Q: The target is an adenylate/guanylate cyclase domain-containing protein from Synechococcales, possibly just one domain of it.

Target sequence: LLSLLNRYFEGLAQAVIAEQGLLDKFIGDSLMAEFGLPRSRGEAAEALAAVRAAQAMQLSLERLNQELELAGQPPLRHGIGIHVGEVVAGNLGSSQRMEYTVIGSAVNIASRLEGLTRQFPDHSILISAELRQLLPPELVAVPLGSHNVKGWHVPLEVYGLG

Starting nanobody sequence: QVQLQESGGGSVQAGGSLRLSCVASGSISSLDQYDWYRQAPGKQRELVAGIKKSGSLIYGDFVKGRFTISRDNAKNTVYLQMDSLKPEDTAVYYCAATEDPIGGLYAAYWGHGTQVTVSS

Predicted structure:
Amino acid sequence: LLSLLNRYFEGLAQAVIAEQGLLDKFIGDSLMAEFGLPRSRGEAAEALAAVRAAQAMQLSLERLNQELELAGQPPLRHGIGIHVGEVVAGNLGSSQRMEYTVIGSAVNIASRLEGLTRQFPDHSILISAELRQLLPPELVAVPLGSHNVKGWHVPLEVYGLG
Amino acid sequence: QVQLQESGGGSVQAGGSLRLSCVASGSISSLDQYDWYRQAPGKQRELVAGIKKSGSLIYGDFVKGRFTISRDNAKNTVYLQMDSLKPEDTAVYYCAATEDPIGGLYAAYWGHGTQVTVSS
């Protein structure tokens, strides 16, 4: 099981790297990645890159679940949230420990979208309306309505991507 | 292996009440959370209510105080008391149970569902 989990996490990291994203850190037991840092290719290109990475992560989960099925184990799930917005990026810490990271409301919104996947079991990828507007119109996104999220004053319009 | 069996669905007039039950069996000691979901025709499955082993509760926004989730640990049973039912509540109701996540991954188990029909 541990070797299977390590291959799964390797797949997640490769999905981010292949789309030129920045693999950041865990927030709790969740992985965070950023697109458009340190330099942006444009908002639409970065939004599409983030979606492609998320879709590749779904493939990594599918491969894990195929192995689990062969071993007689129940399948596993994950959730992915994607949002676009302004962040503050830089090194934080003391002279003895510095970490490059991002902060801002967009990070919190992405985290809440990831958690919201638990409420929509038919979708493992949820995105905001702000991100949807940057994606090609032919990309299929299922509207899931407006949702109140903890710590945010305005209801969030949410879409599912499969 | 975990098995979940729902019961208590049926037809009721608007304004009426139903109580759904979900009995869990099998390797249930690792389960942390039980949920009720619903799916109306042509709609996505959505969370109705959830209850953790700790007693923590969550309700979907549409519930607005009309439904109450509870559990009986001695019977390994989770209940959904549904009051003030509306035609919009017509759906198949599913019991689900999950283990604690590890690295963002979690196992989920599903019942077969029970039909609730609310006529105007």

A: All structures and binding effects here are computational predictions, not experimental measurements.

Q: With residues numbered sequentially along each chain, is my colleague right that the nanobody mutant Gly104Phe + Tyr106Met binds more poorly than the starting design, our baseline?

A: Yes, it is predicted to. In the baseline's CDR3 loop, Gly104 hydrogen-bonds through its backbone to target Asp29. Tyr106 pairs backbones with target Arg77 and lies against Arg77 and Arg118. The mutant has no reliable pose, so either edit could be responsible.

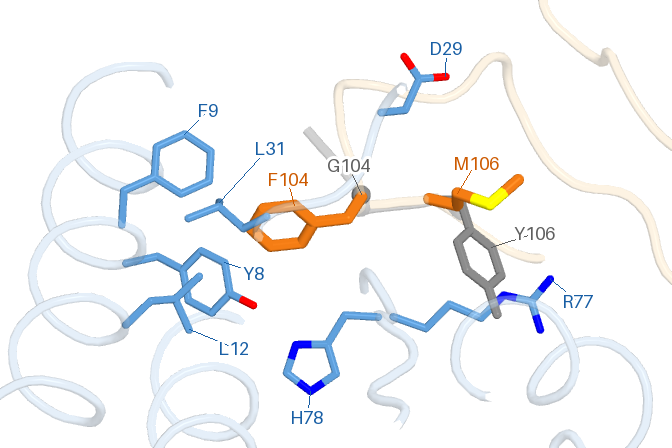
Gly104Phe + Tyr106Met near target Asp29 and Arg77, with old side chains gray, new ones orange and target residues blue. Throughout, dashed lines are the polar contacts of just the one model drawn; the discussion ignores those that don't recur across predictions.

Q: Does Gln33Leu + Tyr109Arg favour binding or disfavour it?

A: The prediction disfavours it. Gln33 in CDR1 only grazes target Arg118, while Tyr109 in CDR3 rests on target Pro74. Arginine may replace that ring-on-ring contact poorly, but no dependable pose emerges to check.

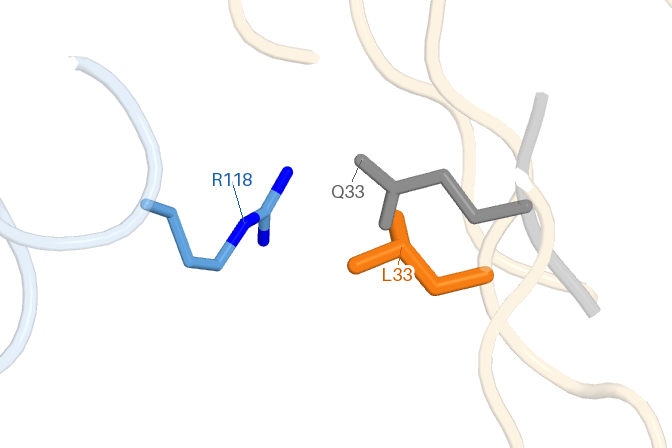
Gln33Leu beside target Arg118.

Q: Suppose Gly103Lys + Gly104Arg were present. Would this be a poorer binder?

A: Yes, a poorer predicted one, with uncertain placement. Both CDR3 glycines sit by target Asp29. Positive charges might seem suitable there, but losing both glycines may restrict the backbone shapes the loop needs.

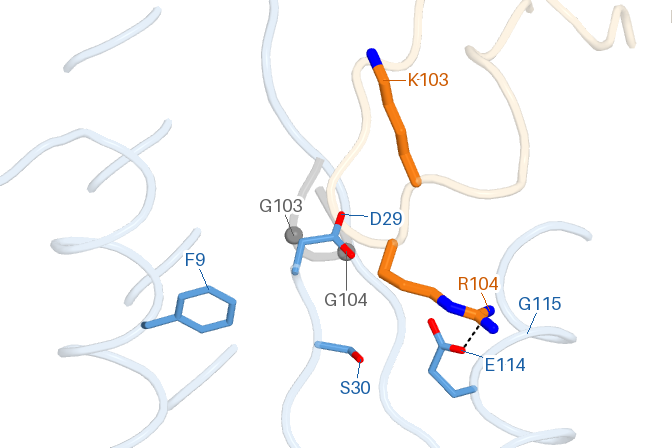
Gly103Lys + Gly104Arg near target Phe9, Asp29 and Glu114.

Q: My colleague expects Ile58Leu + Ile102Arg + Tyr106Asp + Ala107Phe to bind more poorly than the baseline. Is that so?

A: Yes, far more poorly in the prediction, which finds no convincing pose. Ile58 in CDR2 and Ile102 and Ala107 in CDR3 originally touch the target only lightly. Removing Tyr106's ring from target Arg77 and Arg118 is a plausible cause, though untested alone.

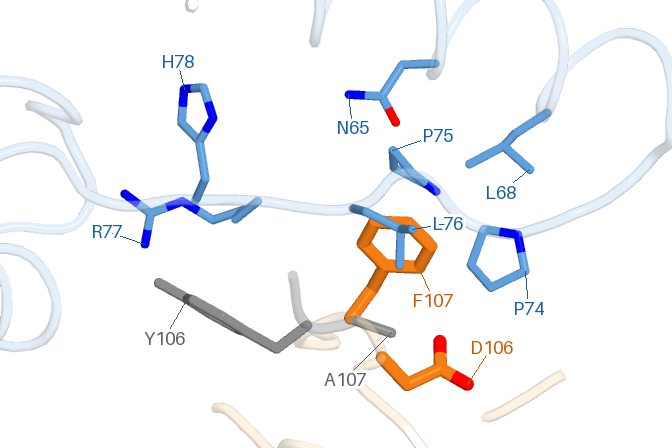
Tyr106Asp + Ala107Phe, laid onto the baseline's pose, near target Pro74, Leu76 and Arg77.

Q: Is Thr98Ser + Gly103Phe + Gly104Thr + Leu105Asp favourable or unfavourable?

A: Strongly unfavourable, as computed, and the pose is unresolved. In the baseline's CDR3, Thr98 hydrogen-bonds to target Arg118, and Leu105 nestles against target Tyr8 and Leu76. A charge probably suits that hydrophobic patch badly, and both glycines are gone too.

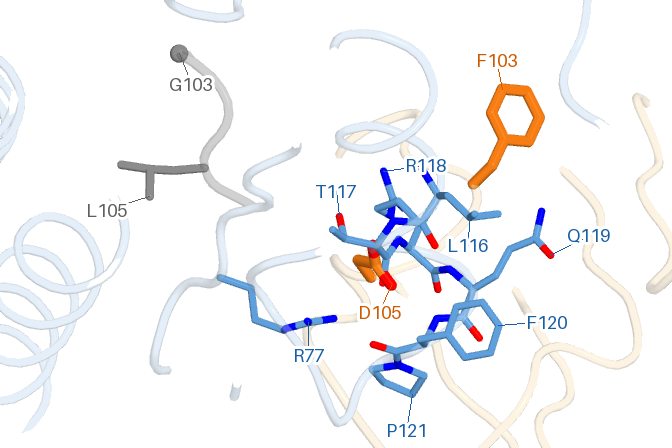
Leu105Asp + Gly103Phe, laid onto the baseline's pose, with target Arg77, Arg118 and Gln119.

Q: With Gln33Leu + Thr98Ser + Ile102Gly + Tyr106Phe, would binding be poorer?

A: Yes, it is predicted to be much poorer. Thr98 and Tyr106, which hydrogen-bond to target Arg118 and Arg77 respectively, change only modestly, while Ile102 loses its side chain near target Asp29. Without a trustworthy pose, the contacts cannot explain the drop.

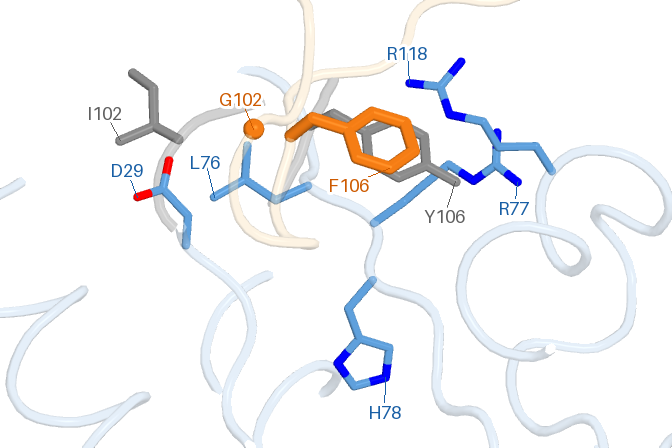
Tyr106Phe + Ile102Gly near target Asp29, Arg77 and Arg118.

Q: Does Ile102Val + Tyr106His bind more poorly than the baseline, as my colleague thinks?

A: Yes, according to the prediction. Valine trims a residue that skims target Asp29, and histidine offers target Arg77 and Arg118 a smaller ring. The smaller surface may matter, but the mutant's position is uncertain.

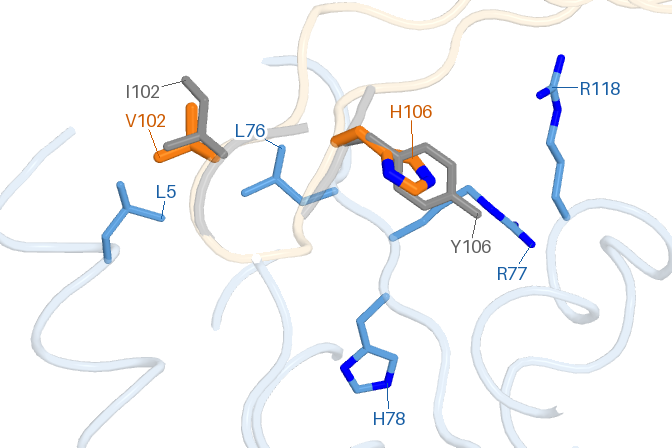
Tyr106His + Ile102Val near target Leu5, Arg77 and Arg118.

Q: Does Pro101Leu + Tyr109Phe help binding or hinder it?

A: It helps greatly in the prediction, and this mutant becomes the baseline. Pro101 in CDR3 only brushed target Asp29 and Arg118, whereas leucine reaches target Leu76. Phe109 keeps the contact with target Pro74. Binder Asp100 gains a salt bridge to target Arg118 as Thr98 loses its hydrogen bond there. Removing proline may let the loop settle differently, though neither edit is isolated.

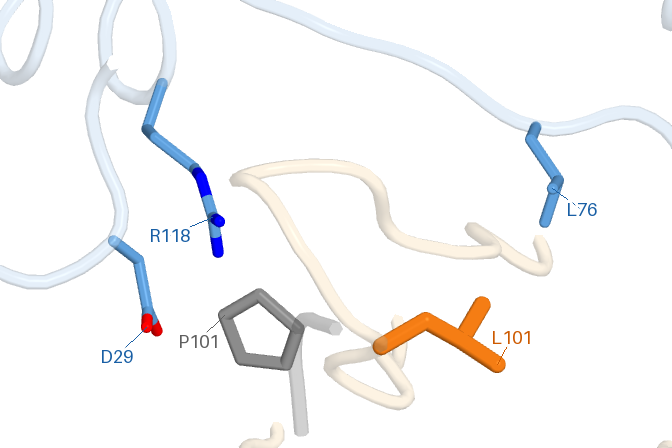
Pro101Leu with target Asp29, Leu76 and Arg118.

Q: Suppose we add Leu101Ile + Leu105Tyr. Is the binder poorer?

A: Yes, far poorer, as modelled. Ile101 still meets target Leu76. Tyr105 keeps target Leu76 but exchanges Tyr8 and Leu64 for Phe9, Leu61 and His78. Binder Ala107 gains target Pro74, while Tyr106 loses target His78. The larger, more polar tyrosine may fit this patch less well than leucine.

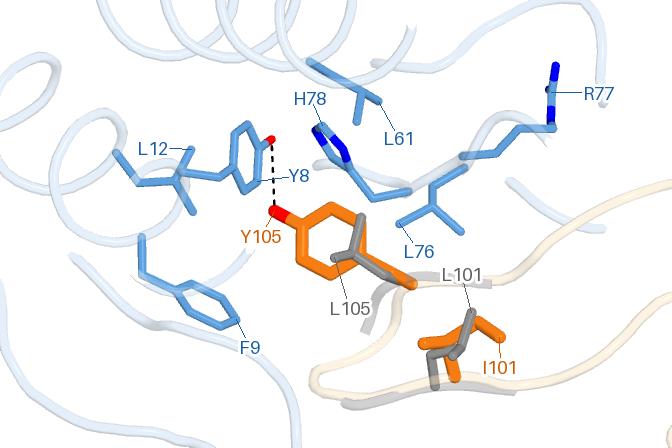
Leu105Tyr + Leu101Ile among target Tyr8, Phe9, Leu61, Leu76 and His78.

Q: My colleague thinks Asp100Glu + Gly104Arg + Leu105Met + Tyr106Asp binds more poorly than the baseline. Do you agree?

A: Yes, predicted binding falls sharply, with no credible pose. The edits alter the residues holding target Arg118, Asp29, Leu76 and Arg77 all at once, so no single one can be blamed.

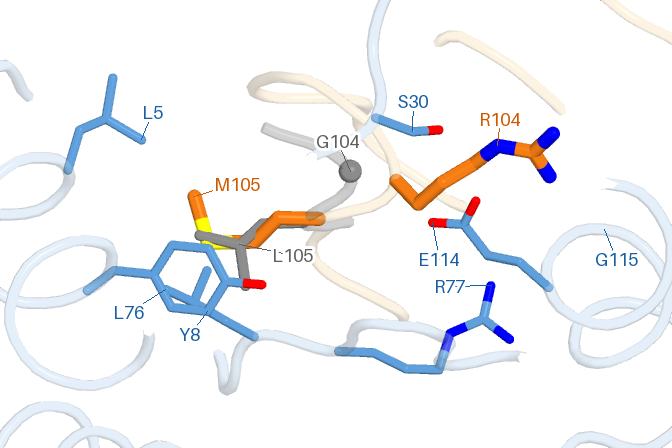
Gly104Arg + Leu105Met near target Tyr8, Leu76 and Glu114.

Q: Does Leu101Met + Tyr106Asn favour binding or disfavour it?

A: It disfavours predicted binding. Met101 only skims target Leu1, Leu4 and Leu76. Asn106 keeps the hydrogen bonds to target Arg77 but loses His78 and Arg118, and framework Tyr37 slips off target Gln119. This suggests that hydrogen bonds alone cannot replace close packing here.

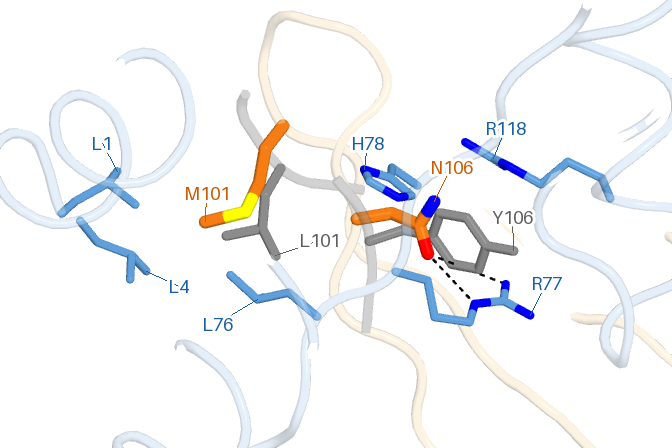
Tyr106Asn + Leu101Met near target Leu76, Arg77, His78 and Arg118.

Q: Would Asp100Glu + Gly103Gln make this a poorer binder?

A: No, a better predicted one, and it becomes the baseline. Glu100 preserves the salt bridge to target Arg118. Where Gly103 made only glancing contact, glutamine lies against target Asp29 and hydrogen-bonds to it through the binder's backbone. Binder Leu101 gains target Leu1, and Ala107 gains target Pro74.

In exchange, Gly104 loses its backbone bond to target Asp29, and Tyr106 loses target His78 and a hydrogen bond to Arg77, though the backbone pairing stays. Position 103 can therefore take a side chain; the earlier mutants there also changed Gly104.

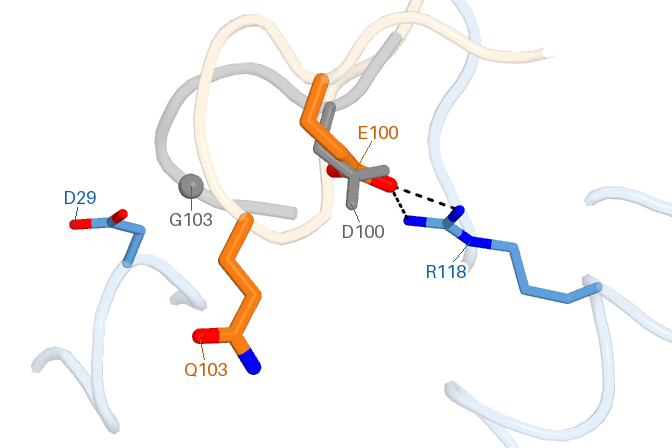
Gly103Gln + Asp100Glu with target Asp29 and Arg118, the old binder laid onto the new pose.

Q: Is my colleague right that Gln33Arg + Ile58Glu + Ala107Ile + Ala108Gln binds more poorly than the baseline?

A: No, it is predicted to bind more strongly, and all these edits carry forward. Glu58 hydrogen-bonds to target Gln119, where isoleucine had no lasting contact. Ile107 extends alanine's contact with target Pro74 to Leu76. Gln108 lies along target Arg77 and hydrogen-bonds to it, where alanine hardly reached. Position 33 has no stable contact before or after. Matching polar with polar and hydrophobic with hydrophobic probably helps, but the credit cannot be divided.

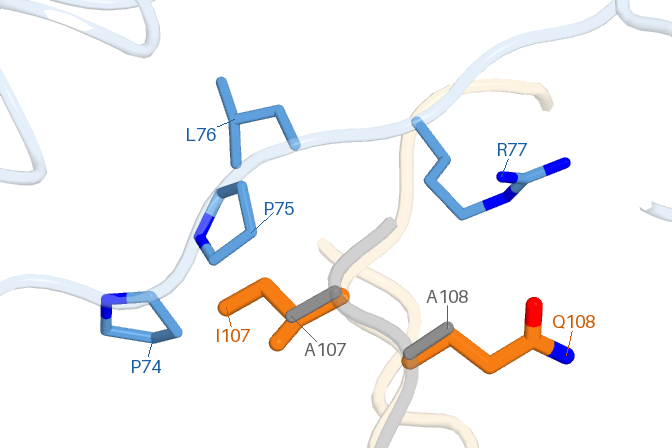
Ala107Ile + Ala108Gln along target Pro74, Pro75, Leu76 and Arg77.

Q: Is Thr98Asp + Leu105Val + Tyr106Leu + Ile107Pro good or bad for binding?

A: Very bad in the prediction, with no settled pose. Thr98 hardly touches the target now, but binder residues 105 to 107 cover target Tyr8, Pro74, Leu76, Arg77 and Arg118. Smaller side chains may weaken that packing, and proline could distort the adjacent backbone pairing.

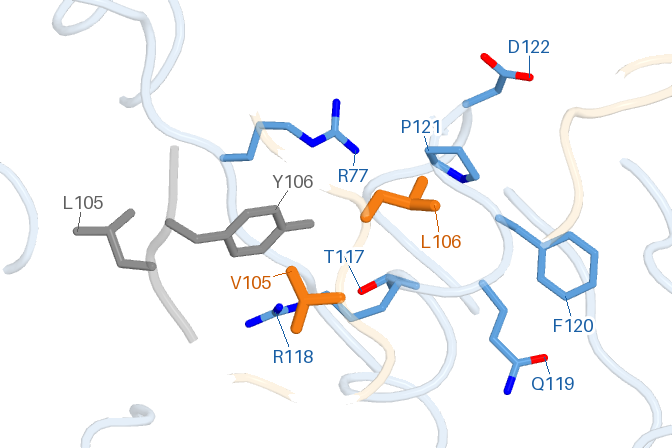
Tyr106Leu + Leu105Val, laid onto the baseline's pose, with target Arg77, Arg118 and Gln119.

Q: Suppose Glu100Gln + Leu101Lys + Tyr106Phe + Phe109Leu were present. Would binding suffer?

A: Yes, it is expected to. Neutral Gln100 loses the salt bridge to target Arg118, and Leu109 lets go of target Pro74. Lys101, like leucine in this baseline, only brushes target Leu76, while Phe106 keeps tyrosine's contacts. Binder Glu58 and Ile107 also lose target Gln119 and Leu76, respectively. The missing charge and Phe109 ring are the likeliest causes.

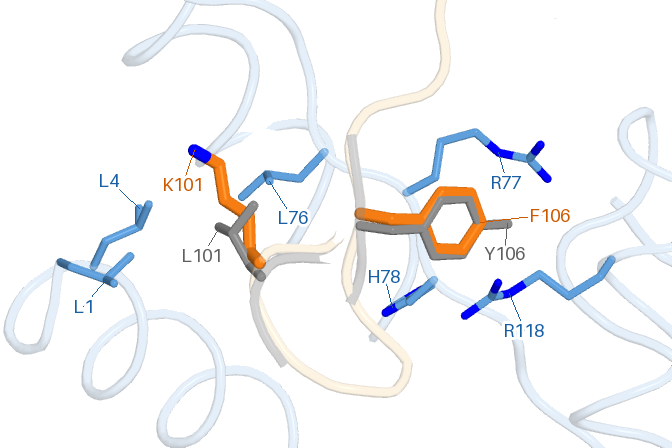
Tyr106Phe + Leu101Lys near target Leu76, Arg77 and Arg118.

Q: Does Leu101Phe + Ile107Phe bind more poorly than the baseline, as my colleague suspects?

A: Yes, computed binding is weaker. Phe101 presses against target Leu1, Leu4, Leu5 and Leu76, and Phe107 adds target Pro75 to Pro74 and Leu76. Both touch more than the residues they replace, so the contacts do not explain the loss.

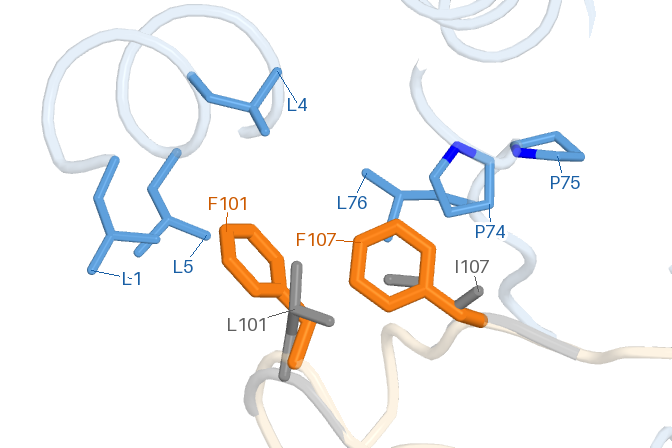
Leu101Phe + Ile107Phe against target Leu1, Leu4, Leu5, Pro74, Pro75 and Leu76.

Q: Does Tyr34Thr + Thr98Ser + Glu100Asp + Ile107Ala favour binding or disfavour it?

A: The prediction strongly disfavours it. Position 34 in CDR1 has no persistent contact either way, and Ser98 loses threonine's faint touch on target Arg118. Asp100 makes no salt bridge, and Ala107 leaves target Pro74 and Leu76, just grazing Arg77. Aspartate did reach Arg118 in an earlier baseline, so its shorter length cannot be the whole explanation.

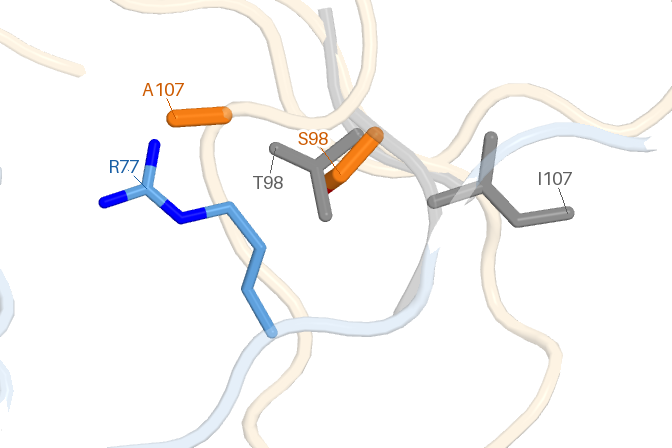
Ile107Ala + Thr98Ser with target Arg77, the old binder laid onto the new pose.

Q: Which design comes out best overall?

A: The one carrying Gln33Arg + Ile58Glu + Asp100Glu + Pro101Leu + Gly103Gln + Ala107Ile + Ala108Gln + Tyr109Phe. It is predicted to bind far better than the start, with a confidently modelled interface.

Its sequence: QVQLQESGGGSVQAGGSLRLSCVASGSISSLDRYDWYRQAPGKQRELVAGIKKSGSLEYGDFVKGRFTISRDNAKNTVYLQMDSLKPEDTAVYYCAATEELIQGLYIQFWGHGTQVTVSS

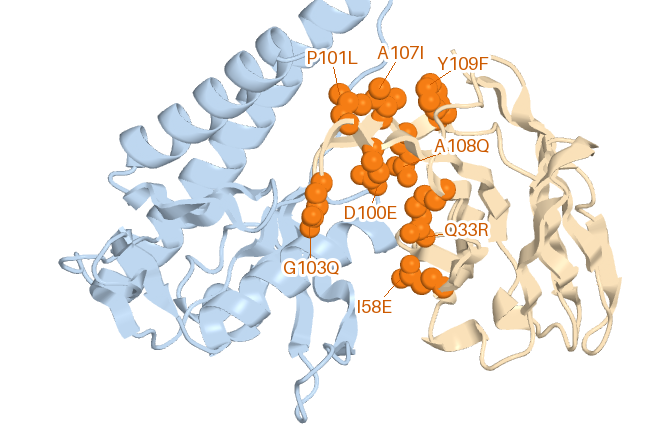
The whole final complex, target pale blue and binder pale orange, with side chains that differ from the start as orange spheres.

Q: What does this target want from a binder?

A: The predictions favour a CDR3 with moderately sized hydrophobic side chains around target Leu76: Leu101, Leu105 and Ile107. Binder Ile102 covers target Leu5 and Phe9, and a ring at 109 meets target Pro74. For the target's arginines, they favour an acid at 100 for Arg118, Gln108 for Arg77, and an aromatic Tyr106 that touches both and pairs backbones with Arg77. Binder Gln103 meets target Asp29, and Glu58 meets target Gln119.

The unedited framework supplies the rest. Binder Tyr37, Arg45, Glu46, Leu47 and Trp110 hold target residues 118 to 122, with a salt bridge from Arg45 to Asp122, while Gln44 hydrogen-bonds to target His123.

The predictions argue against replacing Gly104, Leu105 or Tyr106, neutralising position 100, losing the ring at 109, or placing phenylalanines at both 101 and 107. Each warning comes from combined edits, so it is less certain for any one position.